The starting design is an antibody Fv set against a patch of helices and loops on a heme-binding protein. No experiment informs what follows: the structures and the effects on binding are all computed.

Target sequence: MGITLEQAQAAVKAAHEKSLEMGVKMNIAVVDAGANLTAFARMDDAWLGSLDISIKKAKTARFFDMPTGAIGGLSQPGGSLFGIEHSNGGLITFPGGIPIKDASGKVIGAIGVSGDSVENDHTVAEAGAQAVGGR

Starting design: VH: EVQLVQSGAEVKKPGSSVKVSCKASGGSISRHAISWVRQAPGQGLEWMGGIYVFENYINYAQKFQGRVTITADESTSTAYMELSSLRSEDTAVYYCARNRKGDGGGIDSWGQGTLVTVSS VL: NFMLTQPHSVSESPGKTVTISCTRSSGSIKGNSVYWYQQRPGSAPTTVIYRNSNRPSGVPDRFSGSIDSSSNSASLTISGLKTEDEADYYCQSSDIFGTRLVFGGGTKLTVL

Binder residues are labelled heavy or light and numbered sequentially along each chain. Heavy R31 forms a salt bridge with target E119. In CDR-H2, heavy Y52 rests on target A70, heavy F54 on target P95, E119 and H122, heavy E55 on target P67, G69 and H122, and heavy Y57 on target M66, P67 and A70. Heavy D103 and G104 make backbone-to-backbone hydrogen bonds with target G73.

Light N32, S33 and R51 meet the target loop around G78 and S80. Light F97 covers the hydrophobic target residues F64, M66 and L81, with light T99 also against M66.

## Design 1

With heavy G104->T + light N32->S + light S33->T, predicted affinity rises. Heavy T104 keeps the backbone bond to target G73 and adds packing there, while light I96 gains contact with target L81. These gains may outweigh two losses: light S32 leaves target S80, and light T33 gives up the hydrogen bond to target G78, only brushing S80. This becomes the incumbent, the best design so far and the base for further mutations.

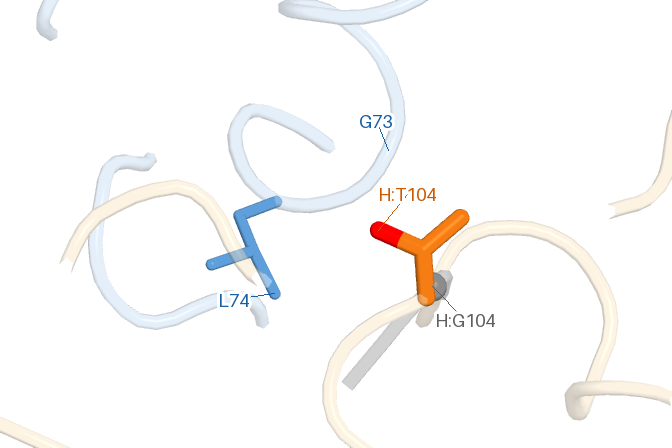
Heavy G104->T beside target G73 and L74, with the old side chain gray, the new one orange and target residues blue. In every panel, a dashed line is a polar contact in that particular model; some don't hold up in repeat predictions, and the text doesn't count them.

## Design 2

Heavy R31->G + heavy Y52->F + heavy D103->P sends computed binding sharply down. The complex cannot be modelled reliably, so the new contacts are unknown. Glycine cannot keep the salt bridge to target E119, and proline may distort the backbone that bonds to target G73, but no single cause is isolated.

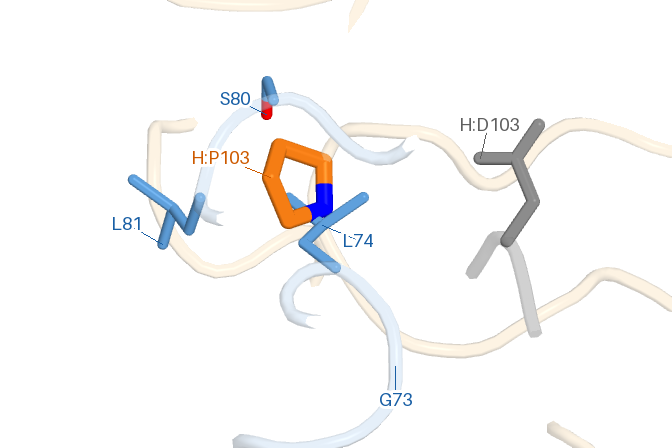
Heavy D103->P, overlaid on the incumbent's pose, near target G73, L74, S80 and L81.

## Design 3

Under heavy Y57->R + heavy G102->S + heavy D103->N, predicted affinity falls steeply, and no dependable binding geometry emerges. The tyrosine ring lies on target M66, P67 and A70, a nonpolar surface that probably suits a charged arginine poorly. The two mutations near target G73 may contribute as well.

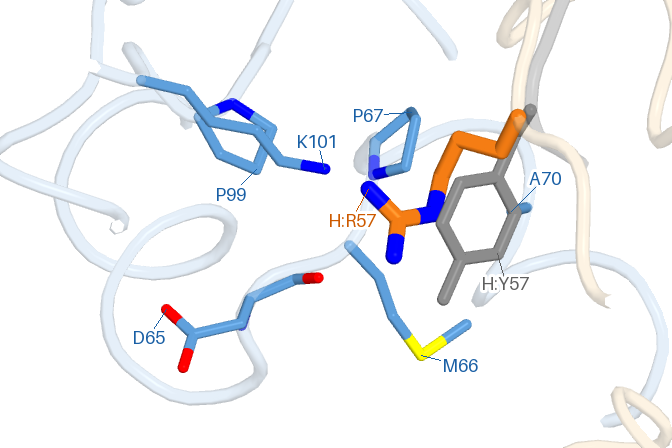
Heavy Y57->R, overlaid on the incumbent's pose, with target residues including M66, P67 and A70.

## Design 4

The mutations are heavy Y52->W + heavy F54->L + light G98->Y, and computed binding goes far down. The antibody's placement becomes uncertain. Larger rings could crowd target A70 and L74, while leucine removes the aromatic face next to target H122. The incumbent stays.

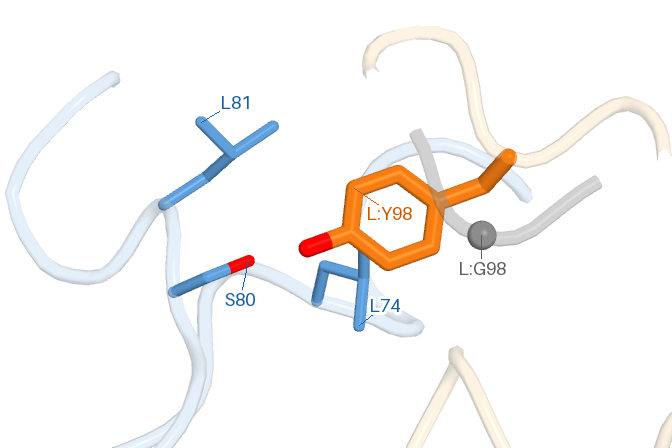
Light G98->Y, overlaid on the incumbent's pose, near target L74, S80 and L81.

## Design 5

Heavy G102->N + light K30->G + light I96->L raises predicted affinity. Where glycine only grazes target G73 and Q76, heavy N102 sets a polar side chain against Q76, a plausible source of the gain. Light L96 retains the contact with target L81, and light position 30 has no stable contact before or after. All three mutations are carried forward.

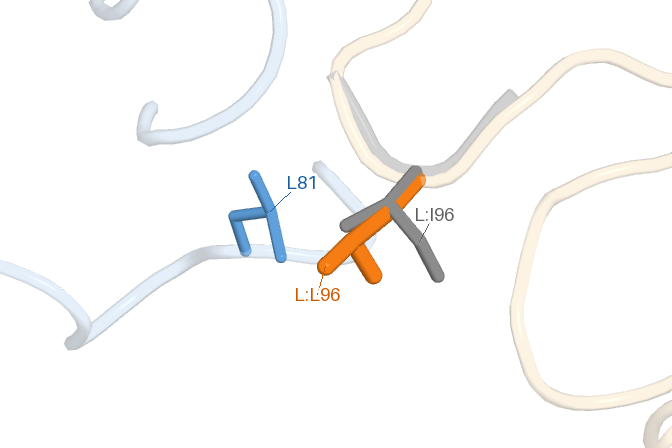
Light I96->L next to target L81.

## Design 6

With light R51->T alone, computed binding goes down. In the incumbent, arginine skims target P77, G78 and G79, whereas threonine just reaches G78. A long side chain seems useful beside this loop even when its contacts are faint, and arginine is retained.

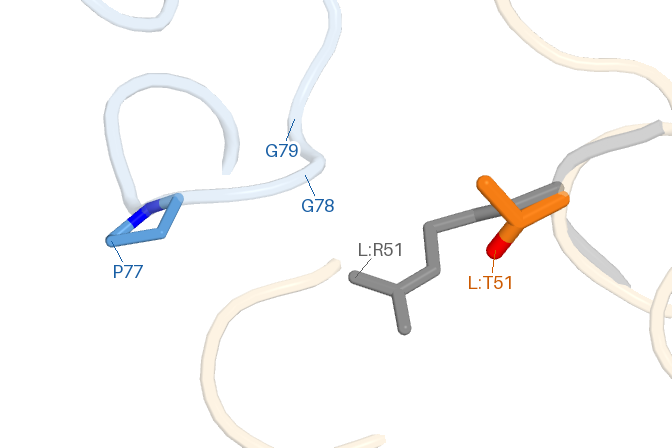
Light R51->T beside target P77, G78 and G79.

## Design 7

After heavy Y52->A + heavy T104->S + light L96->P, predicted affinity falls. Heavy S104 preserves the backbone bond to target G73, but heavy A52 no longer reaches target A70. Light P96 only brushes target L74, S80 and L81, and light F97 loses a contact it has in the incumbent with target I84. Thinner hydrophobic packing is the likely cost, and the set is dropped.

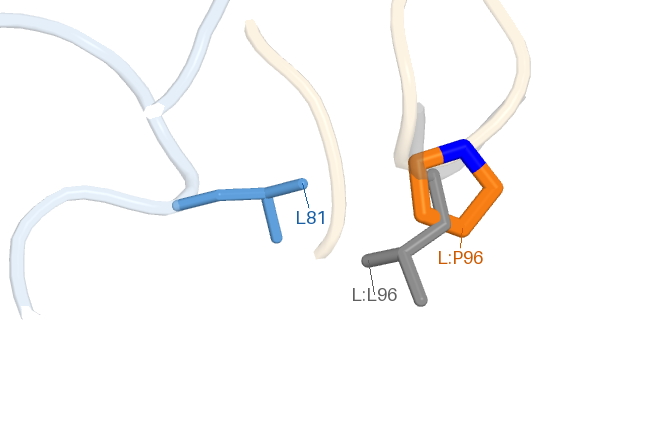
Light L96->P next to target L81.

## Design 8

Heavy Y52->L + heavy T104->N + light T99->P takes computed binding down. Leucine still meets target A70, and asparagine still bonds to target G73 through its backbone. However, heavy D103 loses its own bond to G73, light position 99 loses its faint touch on target M66, and light F97 parts from target I71. The mutations may act by shifting their neighbours; none is kept.

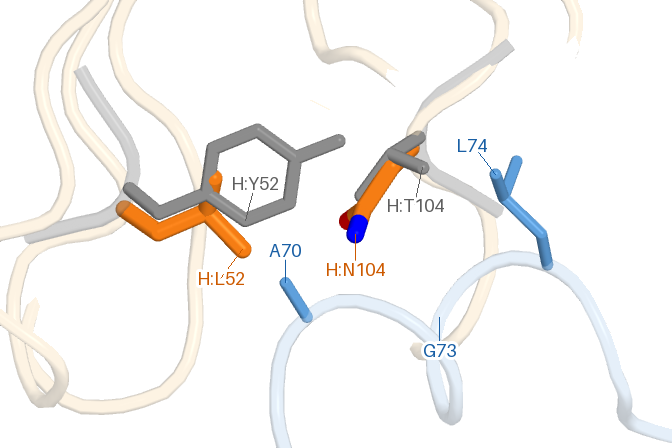
Heavy T104->N + heavy Y52->L with target A70, G73 and L74.

## Design 9

For heavy S30->R + heavy H32->Q + light G98->P, predicted affinity rises. Heavy position 30, previously out of contact, now joins heavy R31 in salt-bridging target E119. Neither heavy Q32 nor light P98 holds a steady contact.

Elsewhere, light T33 gains a backbone hydrogen bond to target S80, light R51 bonds to the backbone of target P77, and light L96 reaches target S80, although light F97 loses target I71 and I84. Both the added charge pair and the closer fit to the loop may help. This is the new incumbent.

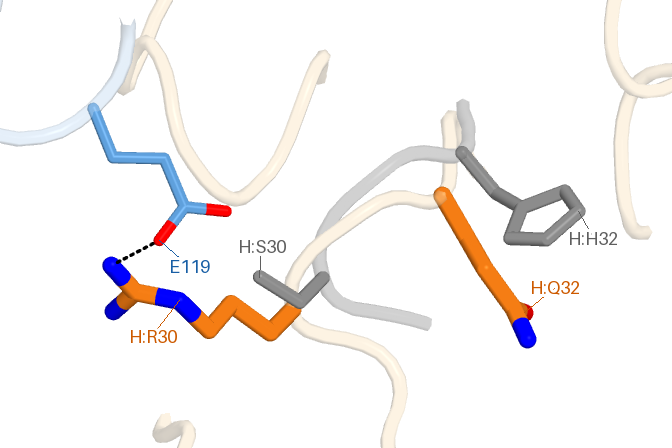
Heavy S30->R + heavy H32->Q with target E119.

## Design 10

The single mutation heavy F54->V drives computed binding far down. Phenylalanine spreads over target P95, E119 and H122, while valine offers only a backbone hydrogen bond to H122. That bond apparently cannot replace the broad surface of the ring, so phenylalanine stays.

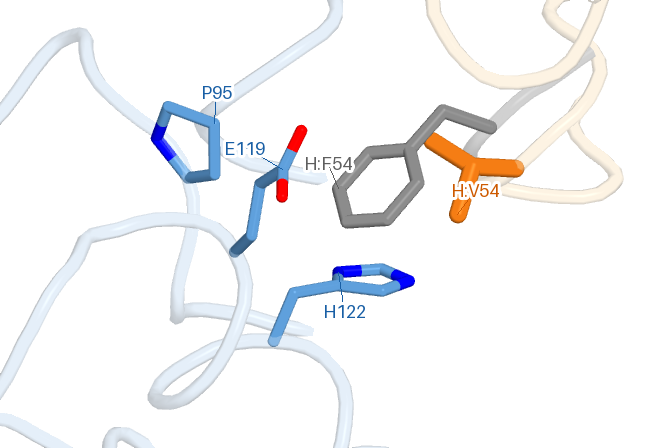
Heavy F54->V beside target P95, E119 and H122.

## Design 11

With heavy Y57->K by itself, predicted affinity falls sharply, leaving no trustworthy model of the complex. As with arginine in design 3, a flexible cation replaces the ring on target M66, P67 and A70. Here the mutation is isolated, strengthening the inference that this patch prefers an uncharged, flat partner.

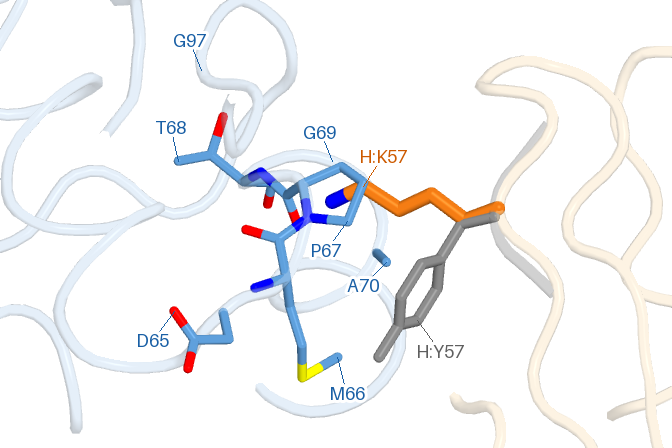
Heavy Y57->K, overlaid on the incumbent's pose, with target residues including M66, P67 and A70.

## Design 12

Combining heavy F54->E + light R51->H + light F97->K brings computed binding steeply down. No reliable pose results, so only the old contacts offer clues. Glutamate would put a negative charge near target E119, histidine may fall short of target P77, and lysine would bring a charge onto target F64, M66 and L81. The incumbent is unchanged.

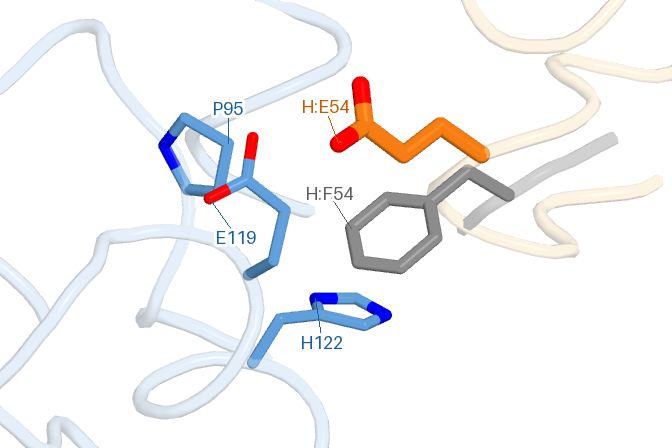
Heavy F54->E with target P95, E119 and H122.

## Design 13

Light D95->E makes predicted affinity rise. The side chain keeps its charge and grows by one methylene group. Neither version steadily touches the target, so the contacts do not explain the gain. The mutation joins the incumbent.

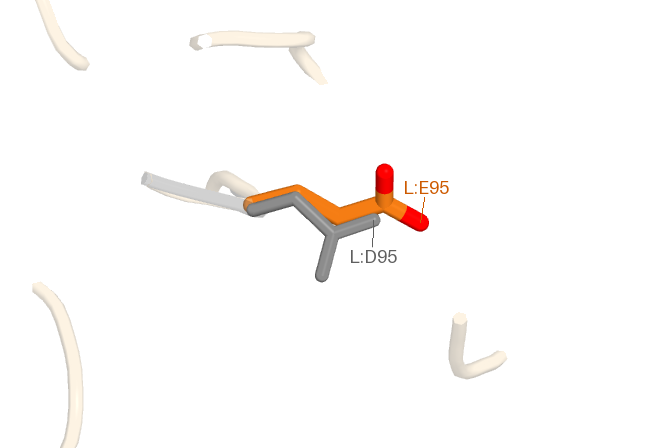
Light D95->E, with no target residue near enough to draw.

## Design 14

With heavy T104->D + light G31->T + light F97->I, computed binding goes down. Heavy D104 trades the backbone bond and packing at target G73 for contact with target G79 and S80, including hydrogen bonds to S80. Light T31 grazes target S80 as glycine does, and light I97 still meets target F64, M66 and L81. Losing the hold on G73 or the aromatic ring could account for the decline.

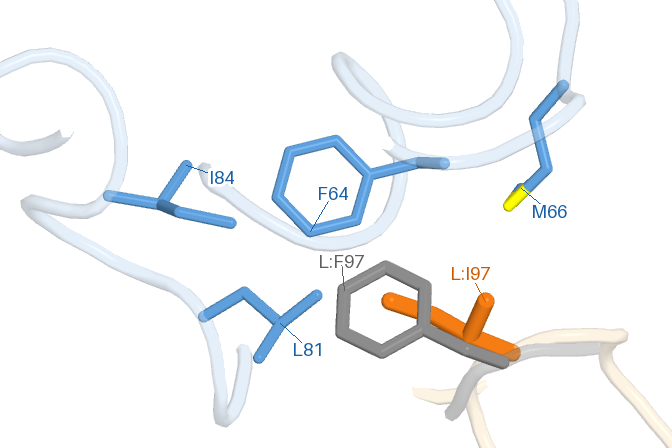
Light F97->I among target F64, M66, L81 and I84.

## What the target favors

Design 13 is the best overall, with predicted affinity far above that of the start. It carries the mutations of designs 1, 5, 9 and 13.

Final design: VH: EVQLVQSGAEVKKPGSSVKVSCKASGGSIRRQAISWVRQAPGQGLEWMGGIYVFENYINYAQKFQGRVTITADESTSTAYMELSSLRSEDTAVYYCARNRKNDTGGIDSWGQGTLVTVSS VL: NFMLTQPHSVSESPGKTVTISCTRSSGSIGGSTVYWYQQRPGSAPTTVIYRNSNRPSGVPDRFSGSIDSSSNSASLTISGLKTEDEADYYCQSSELFPTRLVFGGGTKLTVL

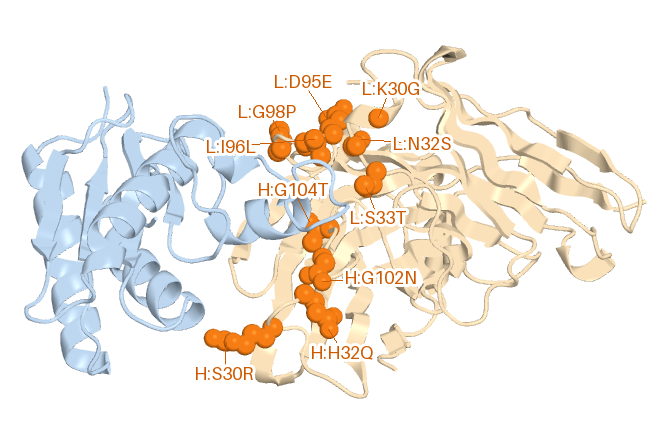
The whole final complex, with the target pale blue, the binder pale orange and side chains that differ from the start as orange spheres.

The predictions most clearly favor aromatic rings at heavy 54, against target E119 and H122, and at heavy 57, over target M66, P67 and A70, together with a long arginine at light 51 beside target P77 and G78. Single mutations support each of these, as well as glutamate at light 95.

On the less direct evidence of combined mutations, they favor arginines at heavy 30 and 31 for target E119, tyrosine at heavy 52 for target A70, and asparagine at heavy 102 for target Q76. They also favor keeping the backbones of heavy D103 and T104 bonded to target G73, and hydrophobic light L96 and F97 around target L81. The changes to avoid are shrinking the interface rings, placing charges on the nonpolar patches, and disturbing the backbone pairing with target G73.